# Reading an Antibody Interface on a Small Devosia Protein

## The arginine at the tail

Near the C-terminal end of the target, a DUF2188 domain-containing protein from Devosia, an exposed arginine reaches into the binder. The binder is an antibody Fv made of a heavy chain (HC) and a light chain (LC). Every structure and every effect on binding described here came from a prediction model, not from a laboratory test, so whether any of these designs really binds is unknown.

Target sequence: MTTQDQAFYSSENGDQWLLVGRGTEHAKVRHQPNASSGGQVRDVALKDFLSREQNTPQGVALRHLMDDEAEEPRSGRP

Starting design, HC then LC: VH: QVQLVESGGGVVQPGRSLRLSCAASGFTFSNYDMHWVRQAPGKGLEWVAIIWYDGSNKYYADSVKGRFTISRDNSKNTLHLQMNSLRAEDTAIYYCARLVTFAEGGRYLAYISVWGQGTTVTVSS VL: QSVLTQPPSVSEAPRQRVTISCSGSSSNSGDLPINWYQQFPGKAPKLLIYYDDVRRSGVSDRFSGSKSGTSASLAISGLQSEDEAYYYCAASDDNGNSYVFGGGTKLTVL

The predicted pose of the binder on its target:
Amino acid sequence: MTTQDQAFYSSENGDQWLLVGRGTEHAKVRHQPNASSGGQVRDVALKDFLSREQNTPQGVALRHLMDDEAEEPRSGRP
Amino acid sequence: QVQLVESGGGVVQPGRSLRLSCAASGFTFSNYDMHWVRQAPGKGLEWVAIIWYDGSNKYYADSVKGRFTISRDNSKNTLHLQMNSLRAEDTAIYYCARLVTFAEGGRYLAYISVWGQGTTVTVSS
Amino acid sequence: QSVLTQPPSVSEAPRQRVTISCSGSSSNSGDLPINWYQQFPGKAPKLLIYYDDVRRSGVSDRFSGSKSGTSASLAISGLQSEDEAYYYCAASDDNGNSYVFGGGTKLTVL
Repeated sequence: MTTQDQAFYSSENGDQWLLVGRGTEHAKVRHQPNASSGGQVRDVALKDFLSREQNTPQGVALRHLMDDEAEEPRSGRP
Repeated sequence: QVQLVESGGGVVQPGRSLRLSCAASGFTFSNYDMHWVRQAPGKGLEWVAIIWYDGSNKYYADSVKGRFTISRDNSKNTLHLQMNSLRAEDTAIYYCARLVTFAEGGRYLAYISVWGQGTTVTVSS
Repeated sequence: QSVLTQPPSVSEAPRQRVTISCSGSSSNSGDLPINWYQQFPGKAPKLLIYYDDVRRSGVSDRFSGSKSGTSASLAISGLQSEDEAYYYCAASDDNGNSYVFGGGTKLTVL
């Protein structure tokens, strides 16, 4: 089943940041540049992203998502 | 809002049994592995048991193995701890705890995101 | 038998900085991420830091985590009286199937 990912952060210039593969051993943060910019999609491991970017706007948004006490995706177990 | 509420604590004699329950609300319970963690009076935190999100796997601290059984009912959003052959050293506050678990780099990384308020078990003559 | 060793207590004056250490054994040192929990007397613990150095949202930036080699540290800057609490480091095993807490550190603000 294709995951229906939503951006956890979108910048003013249209860049998007998604948590993809949550609930699998391949969870990662995807940076999807604004389509008109011509930039490349980039994927970074979740822990590496958090260590480097926890204080950026996208990092704050991700920490909020992960720390949200509302409904979350399935755990990382098979 | 996410909430975990423990119940079933009490005062019992050594050798007796007690069953703890934890009611979960505000999140999809079946998405999360769950812990029981205890704290004896004036002491630190001690991990007791884990159950996987779907109930398929269970693991215990050596101090309780063979006497305690963790279980869950995902249709009722409840976690349980059956405690048999209780001993004085089992006296503690027992906390229900929700885990966040990620698989990354061939490892499973876990932390406790939510704790209940605890329920007190006293085992004494 | 604790895998994670913490000092039993630390103390420091208000507005100063304190560190609380957390050491693992050499056989499993440095490989597993460390989480940090705060517990006030009579209350349940709460998560401060996960994955060595990631603050939970809503936790003041006066709290920071770090890890170097076999040792992890929690640092608290600008100490306030409301920081008096017990602090526990913790880690799961490689499979996420067991968990261990350090012995806990009582922080006193003088």

Residues are numbered sequentially along each chain, not by an antibody scheme.

The arginine is target Arg77. In the starting design, HC Asp33 formed a salt bridge with it, HC Trp52, Tyr53 and Tyr108 packed against it, and the backbones of LC Asn95 and Gly96 hydrogen-bonded to it. Elsewhere, HC CDR-H3 lay over target Leu46 and Met66, while LC CDR-L2 ran along two target helices, touching Lys47, Leu50 and Asp67.

Each variant below was built on the baseline, meaning the best design so far, and became the new baseline only if it was predicted to bind better.

## CDR-H3, CDR-H1 and the loops around Arg77

The binder with E104W in HC and G96Y in LC should bind the target less avidly than the baseline, which therefore stood. HC Glu104 had used its side chain to hydrogen-bond to the backbone of target Leu46 and Lys47, and LC Gly96 had met Arg77 through its own backbone. The model gave no placement of the new side chains reliable enough to read. Both newcomers were much bulkier, so crowding is a reasonable inference, though the pair cannot be separated.

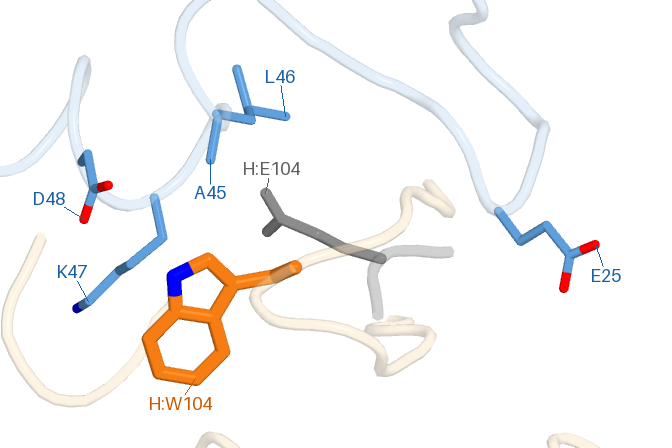
HC E104W, shown near target Ala45, Leu46 and Lys47, with the old side chain in gray, the new one in orange and the target's residues in blue. In every panel, a dashed line is a polar contact in that particular model; the description keeps to bonds found in a majority of the models.

D33E in HC with V54H in LC, compared with the baseline, was predicted to reduce affinity for the target, and neither replacement was kept. HC Asp33 had paired with Arg77, and glutamate carries the same negative charge, so charge alone does not account for the loss. LC Val54 had packed on target Leu50 and Arg63. Histidine is more polar and may have suited Leu50 less well, but the new contacts could not be read with confidence.

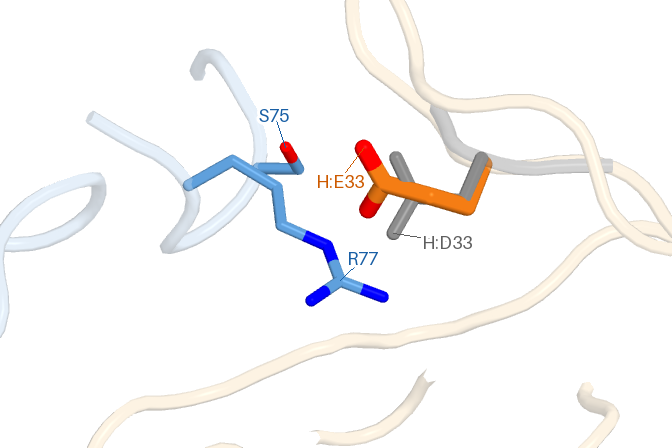
HC D33E, laid onto the earlier design's pose, beside target Ser75 and Arg77.

The next log entry covered Y53E in HC with S57T and G96K in LC: binder likely looser than the baseline, which was retained. HC Tyr53 had packed on target Arg74 and Arg77, and its side chain had hydrogen-bonded to Arg74 and to the backbone of Pro78. LC Ser57 had packed on target Asp67 and hydrogen-bonded to it through its backbone. None of the replacements settled into a dependable position. Lysine at LC 96 would have brought positive charge toward the already positive Arg77, a plausible contributor among three simultaneous changes.

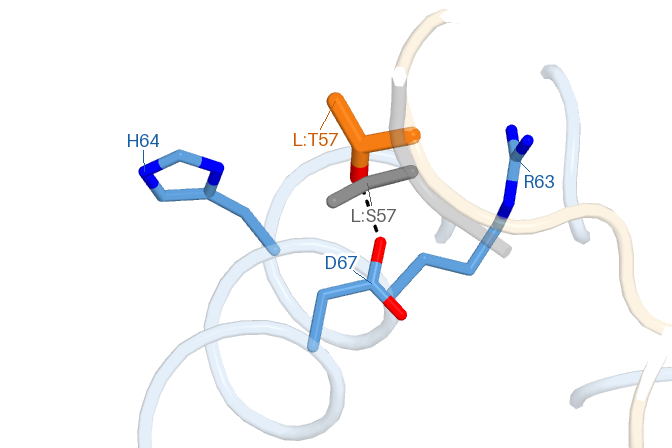
LC S57T, with target Arg63, His64 and Asp67.

Next scored were Y53N and A103V, both in HC. Verdict: a predicted loss, and the baseline was unchanged. Tyr53 had the contacts just described, while Ala103 had packed on target Glu25. The variant's interface was again too uncertain to interpret. Asparagine is smaller and more polar than tyrosine, so it may have packed less well on the arginines. Whether the valine helped or hurt could not be told from this pair.

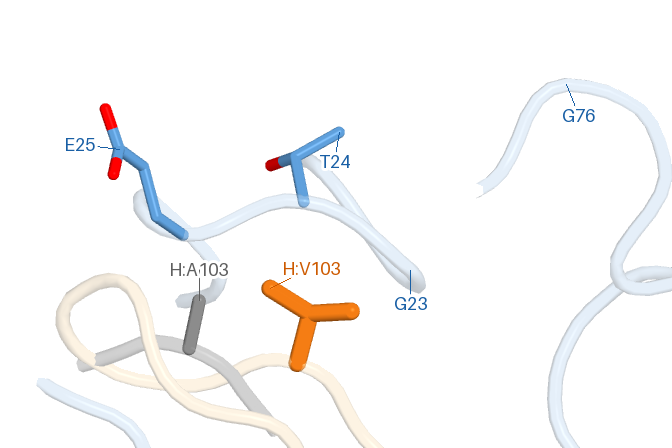
HC A103V, near target Thr24, Glu25 and Gly76.

## CDR-L2 along the helices

The binding outcome for R98H in HC with Y51H in LC, with the baseline as the point of comparison, was a predicted loss, so both were dropped. HC Arg98 had only grazed target Glu69. LC Tyr51 had done more, packing on target Lys47 and Leu50. The model offered no trustworthy contacts for either histidine. Histidine's smaller, more polar ring may have been a poorer partner for Leu50.

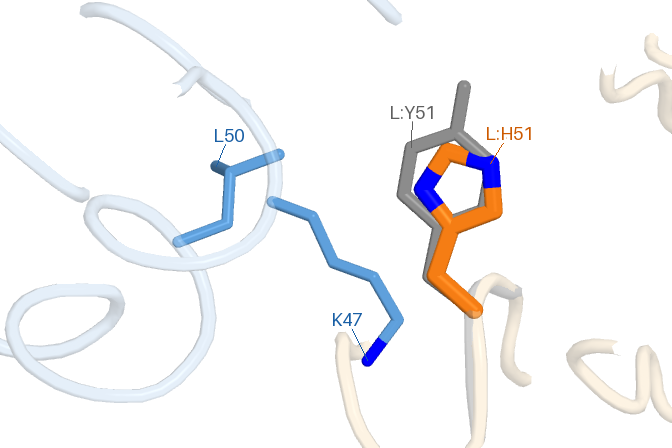
LC Y51H, laid onto the earlier design's pose, beside target Lys47 and Leu50.

The complex formed by the target and the binder bearing N31S in HC with R55P and S57G in LC was likely looser than with the baseline, which stayed in place. HC Asn31 had packed on target Arg74 and shared a backbone-to-backbone hydrogen bond with Ser75. LC Arg55 had hydrogen-bonded through its backbone to target Gln54 and Arg63 and through its side chain to Asn55, despite sitting close to the like-charged Arg63. No reliable arrangement emerged for the replacements. Glycine has no side chain with which to keep Ser57's packing on Asp67, which may have contributed.

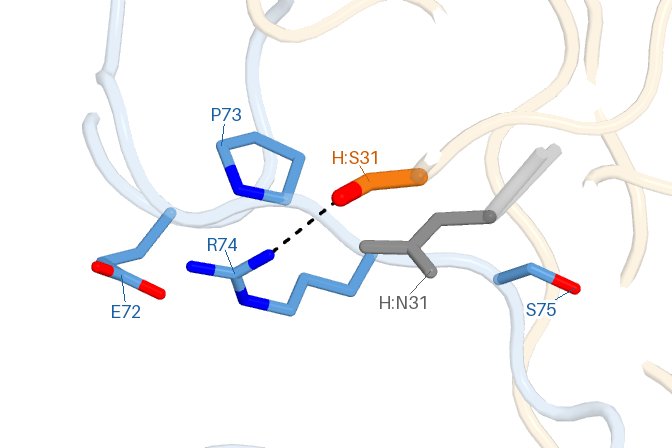
HC N31S, with target Glu72, Pro73, Arg74 and Ser75.

The binder with R56K and S57V, both in LC, should bind the target more avidly than the baseline, and it became the new baseline. Arg56 had formed salt bridges with target Asp67 and Glu69, whereas Lys56 merely skimmed Arg63 and Asp67. Val57 kept the backbone hydrogen bond to Asp67 and packed more broadly, across Arg63, His64 and Asp67. Valine's larger nonpolar surface may have outweighed the weakened charge pairing, but the two replacements were never separated.

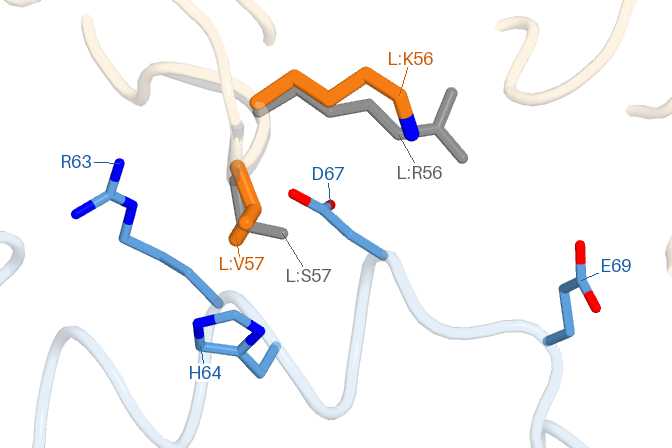
LC R56K and S57V, with target Arg63, His64, Asp67 and Glu69.

D33Y in HC with K56E in LC, compared with the baseline, was predicted to reduce affinity for the target, so neither went forward. Tyrosine gave up the negative charge that Asp33 had presented to Arg77. At LC 56, glutamate replaced a lysine that lay lightly against Asp67. The variant's contacts were not defined well enough to read, but an acid placed near the acidic Asp67 would be expected to meet repulsion.

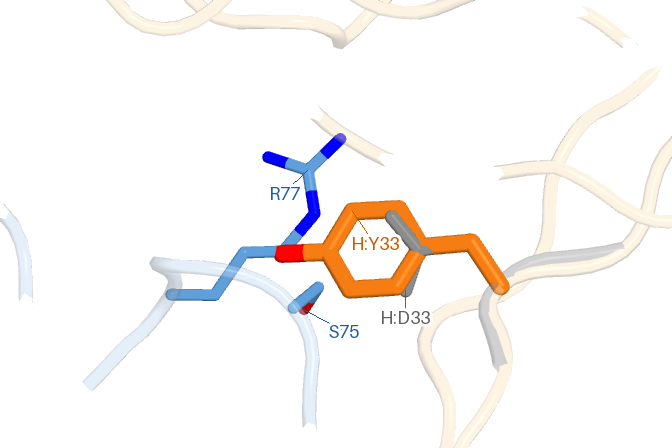
HC D33Y, laid onto the earlier design's pose, beside target Ser75 and Arg77.

## CDR-H1 and CDR-H2 at the C-terminal tail

The log entry for D33L and Y53V in HC with N97D in LC read: binder likely on par with the baseline, which was kept. The predicted pose shifted. Leu33 traded the salt bridge with Arg77 for packing on target Pro73, and neither Val53 nor Asp97 held a steady contact. HC Trp52 also left Arg77. In return, HC Tyr32 packed on target Ala70, and LC Asp53 formed a salt bridge with Lys47. Such gains may have offset the losses.

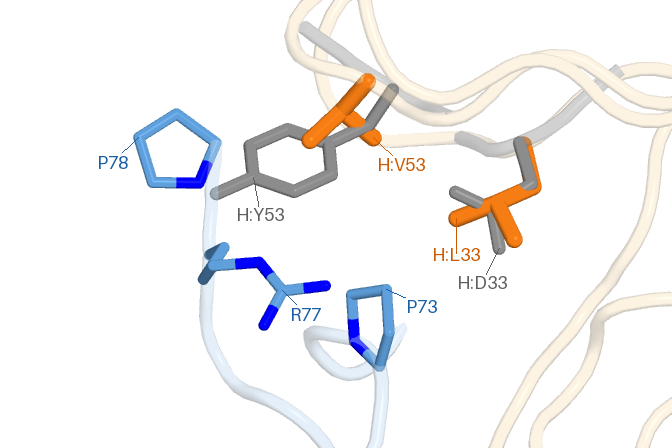
HC D33L and Y53V, with the old binder laid onto the new pose, near target Pro73, Arg77 and Pro78.

Then Y32L and E104I, both in HC, were scored. Verdict: predicted neutral, and the baseline was not replaced. Tyr32 had packed on target Glu72 and hydrogen-bonded to its backbone; Leu32 scarcely met it. Ile104 lost Glu104's hydrogen bonds to the backbone of Leu46 and Lys47 but packed on both residues. That nonpolar packing may have compensated. Nearby, LC Asp53 took over from Asp52 the salt bridge with Lys47, and HC Phe102 lost its packing on Leu46.

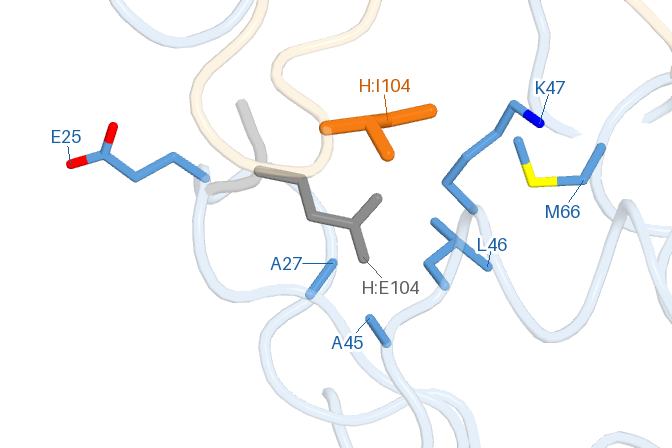
HC E104I, near target Ala45, Leu46, Lys47 and Met66.

The binding outcome for K56F and G96R, both in LC, with the baseline as the point of comparison, was a predicted loss, and the baseline held. Lys56 had made only light contact with Arg63 and Asp67, and Gly96 had hydrogen-bonded to Arg77 through its backbone. The new side chains could not be placed with confidence. Arginine at 96, like the lysine tried there earlier, would have added positive charge near Arg77, which may have been unfavorable.

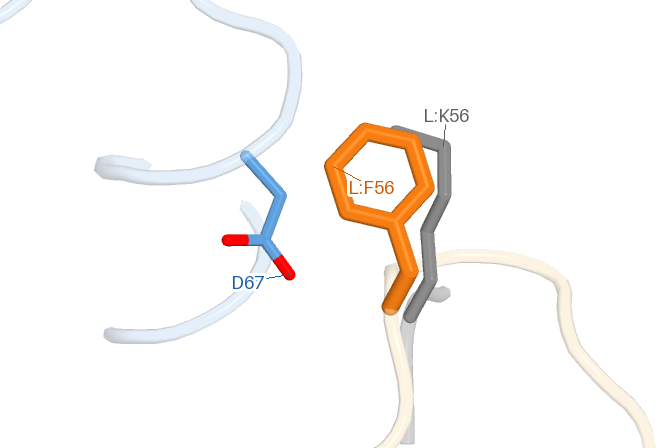
LC K56F, with target Asp67.

The complex formed by the target and the binder bearing Y53F in HC with Y50W and R55P in LC was likely no different from the baseline, so the replacements were not adopted. The pose shifted again. Phe53 moved from Arg77 and Pro78 to Pro73. Trp50 packed on Leu50 as well as Met66. Pro55 kept a backbone hydrogen bond to Arg63 but lost the one to Gln54, packing on that residue instead. HC Tyr32 gained side-chain hydrogen bonds to the backbone of Asp67 and Asp68, while HC Val2, Phe102 and Glu104 each lost a contact. Tryptophan's larger aromatic surface may have helped balance the account.

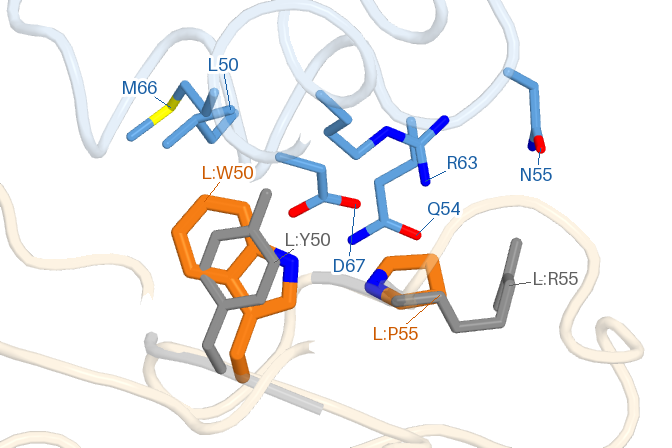
LC Y50W and R55P, with target Leu50, Gln54, Arg63 and Met66.

## Both chains, from the tail to Lys28

The binder with N31R in HC and R55E in LC should bind the target less avidly than the baseline, which remained. Asn31 had been lightly touching the stretch from Glu72 to Ser75, and Arg55 had made its hydrogen bonds to Gln54, Arg63 and Asn55. The model could not settle the new contacts. An arginine at HC 31 would sit near the like-charged Arg74, which may have counted against it.

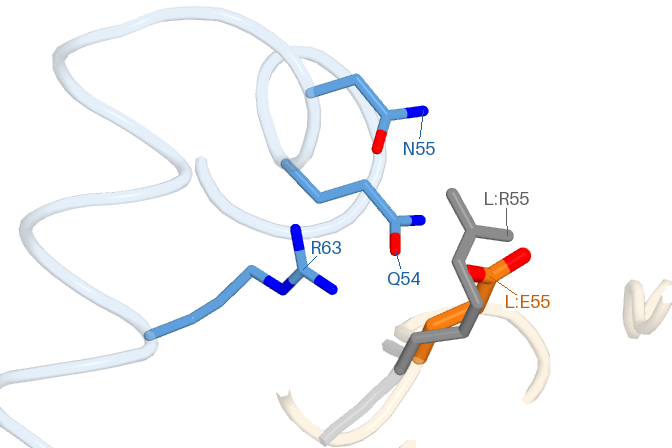
LC R55E, with target Gln54, Asn55 and Arg63.

Y108E in HC with R55N in LC, compared with the baseline, was predicted to reduce affinity for the target, and both were set aside. HC Tyr108 had brushed against Gly76 and Arg77, where an acid might have looked attractive on charge alone. Arg55 was as described above. With no dependable pose for the variant, the contacts did not explain the result.

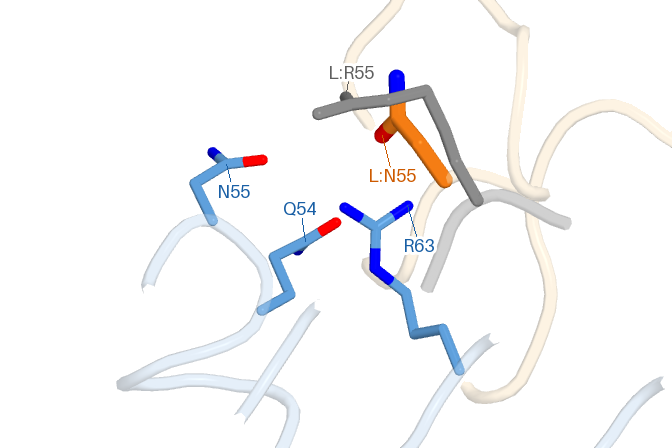
LC R55N, with target Gln54, Asn55 and Arg63.

The log entry for Y51F and K56R, both in LC, read: binder likely tighter than the baseline, and the pair was carried forward. Phe51 kept Tyr51's packing on Lys47, Leu50 and Met66 and added Leu46. Arg56, the residue present at the start, packed on Asp67 and again formed salt bridges with Asp67 and Glu69, now beside Val57. Restored charge pairing is a likely contributor, though the phenylalanine arrived with it.

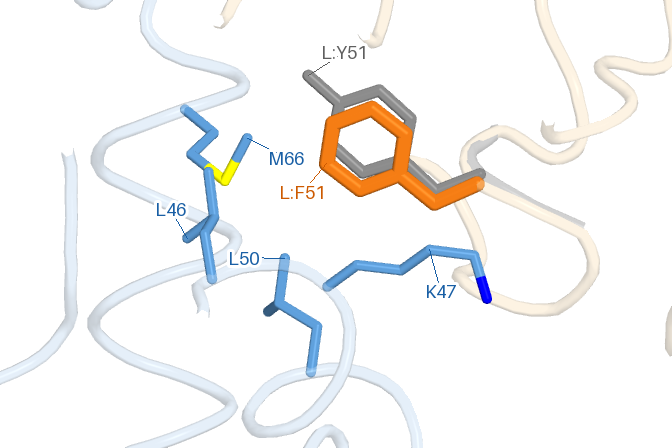
LC Y51F, with target Leu46, Lys47, Leu50 and Met66.

D33E and A103V, both in HC, were scored together. Verdict: a predicted gain, giving a new baseline. Each had appeared before in a losing variant, with different company and on an earlier baseline. Glu33 kept the salt bridge and packing with Arg77 and added a hydrogen bond to Ser75. Val103 still packed on Glu25 and gained a backbone-to-backbone hydrogen bond with Ala27. HC Trp52 lost Pro78, LC Phe51 lost Leu46, and LC Asn97 lost its hydrogen bond to Arg77. Glutamate's extra length, with its charge unchanged, may have allowed the added contact.

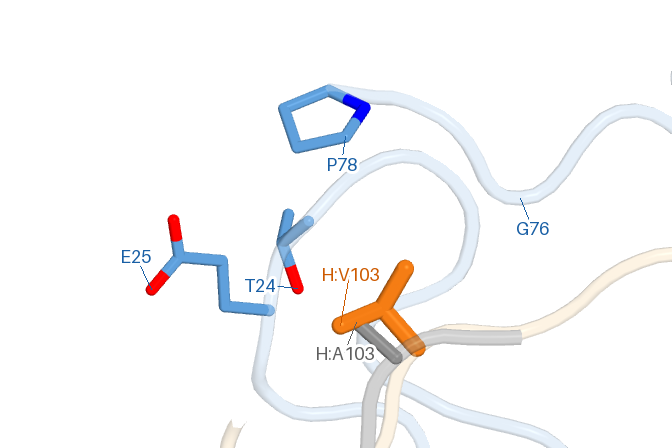
HC A103V, near target Thr24, Glu25, Gly76 and Pro78.

The binding outcome for G105D in HC with Y50F and S92A in LC, with the baseline as the point of comparison, was a predicted gain, and all three were kept. Asp105 preserved Gly105's backbone-to-backbone hydrogen bond with Glu25 and added a salt bridge with target Lys28. Phe50 stayed packed on Met66, and position 92 had no steady contact before or after. HC Tyr53 lost its packing on Arg77. The new pairing of opposite charges may explain part of the gain.

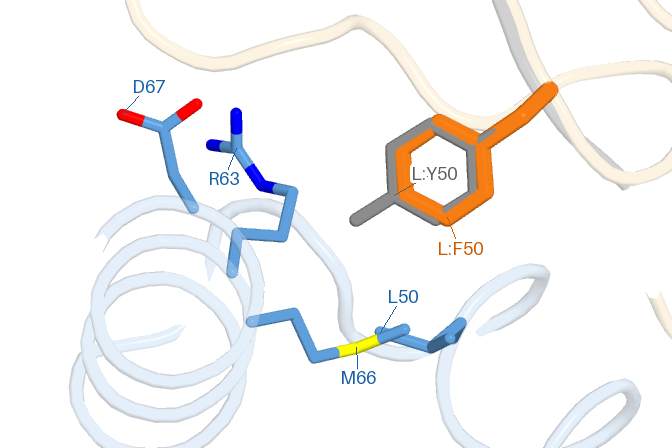
LC Y50F, with target Leu50, Arg63, Met66 and Asp67.

## The whole interface

This last variant was the overall best, predicted to bind far better than the starting design, with moderate confidence in its interface. It differed from the start by D33E, A103V and G105D in HC and by Y50F, Y51F, S57V and S92A in LC.

Final design, HC then LC: VH: QVQLVESGGGVVQPGRSLRLSCAASGFTFSNYEMHWVRQAPGKGLEWVAIIWYDGSNKYYADSVKGRFTISRDNSKNTLHLQMNSLRAEDTAIYYCARLVTFVEDGRYLAYISVWGQGTTVTVSS VL: QSVLTQPPSVSEAPRQRVTISCSGSSSNSGDLPINWYQQFPGKAPKLLIFFDDVRRVGVSDRFSGSKSGTSASLAISGLQSEDEAYYYCAAADDNGNSYVFGGGTKLTVL

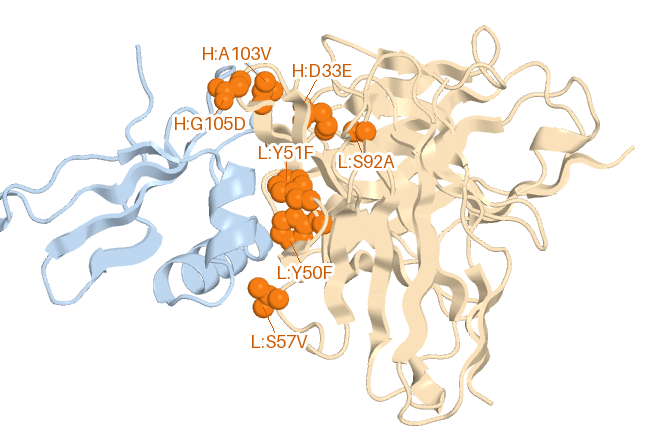
The whole final complex, with the target in pale blue, the binder in pale orange and the side chains that differ from the start as orange spheres.

## What this target wants from a binder

Because every variant combined replacements, these lessons are tendencies rather than isolated effects.

At Arg77, the predictions favor an acid at HC 33, with glutamate in the best design, although leucine held par in a shifted pose. They also favor leaving LC 96 as glycine: tyrosine, lysine and arginine there all appeared in losing variants. At HC 53, the polar replacements glutamate and asparagine lost, while valine and phenylalanine came out level in company, so tyrosine is a sensible default.

Along the helices, the predictions favor aromatic side chains at LC 50 and 51, over Met66, Leu50 and Lys47; histidine at 51 fell in a losing pair. Near Asp67, they favor valine at LC 57 with arginine at 56, and they caution against glutamate or phenylalanine at 56. Lysine at 56 did share in one gain.

On CDR-H3, an acid at HC 105 suits Lys28, and valine at 103 fits beside Glu25. HC 104 accepted isoleucine at no predicted cost, but tryptophan lost in company. HC Asn31 is best left alone, since serine and arginine both accompanied losses. LC Arg55 also looks worth keeping: glutamate and asparagine accompanied losses, and proline gave mixed results.

Overall, the predictions favor acids facing the target's Arg77 and Lys28, arginine facing Asp67, and nonpolar or aromatic surface over Leu50 and Met66. What they advise avoiding is bulk beside Arg77 at LC 96 and negative charge beside Asp67.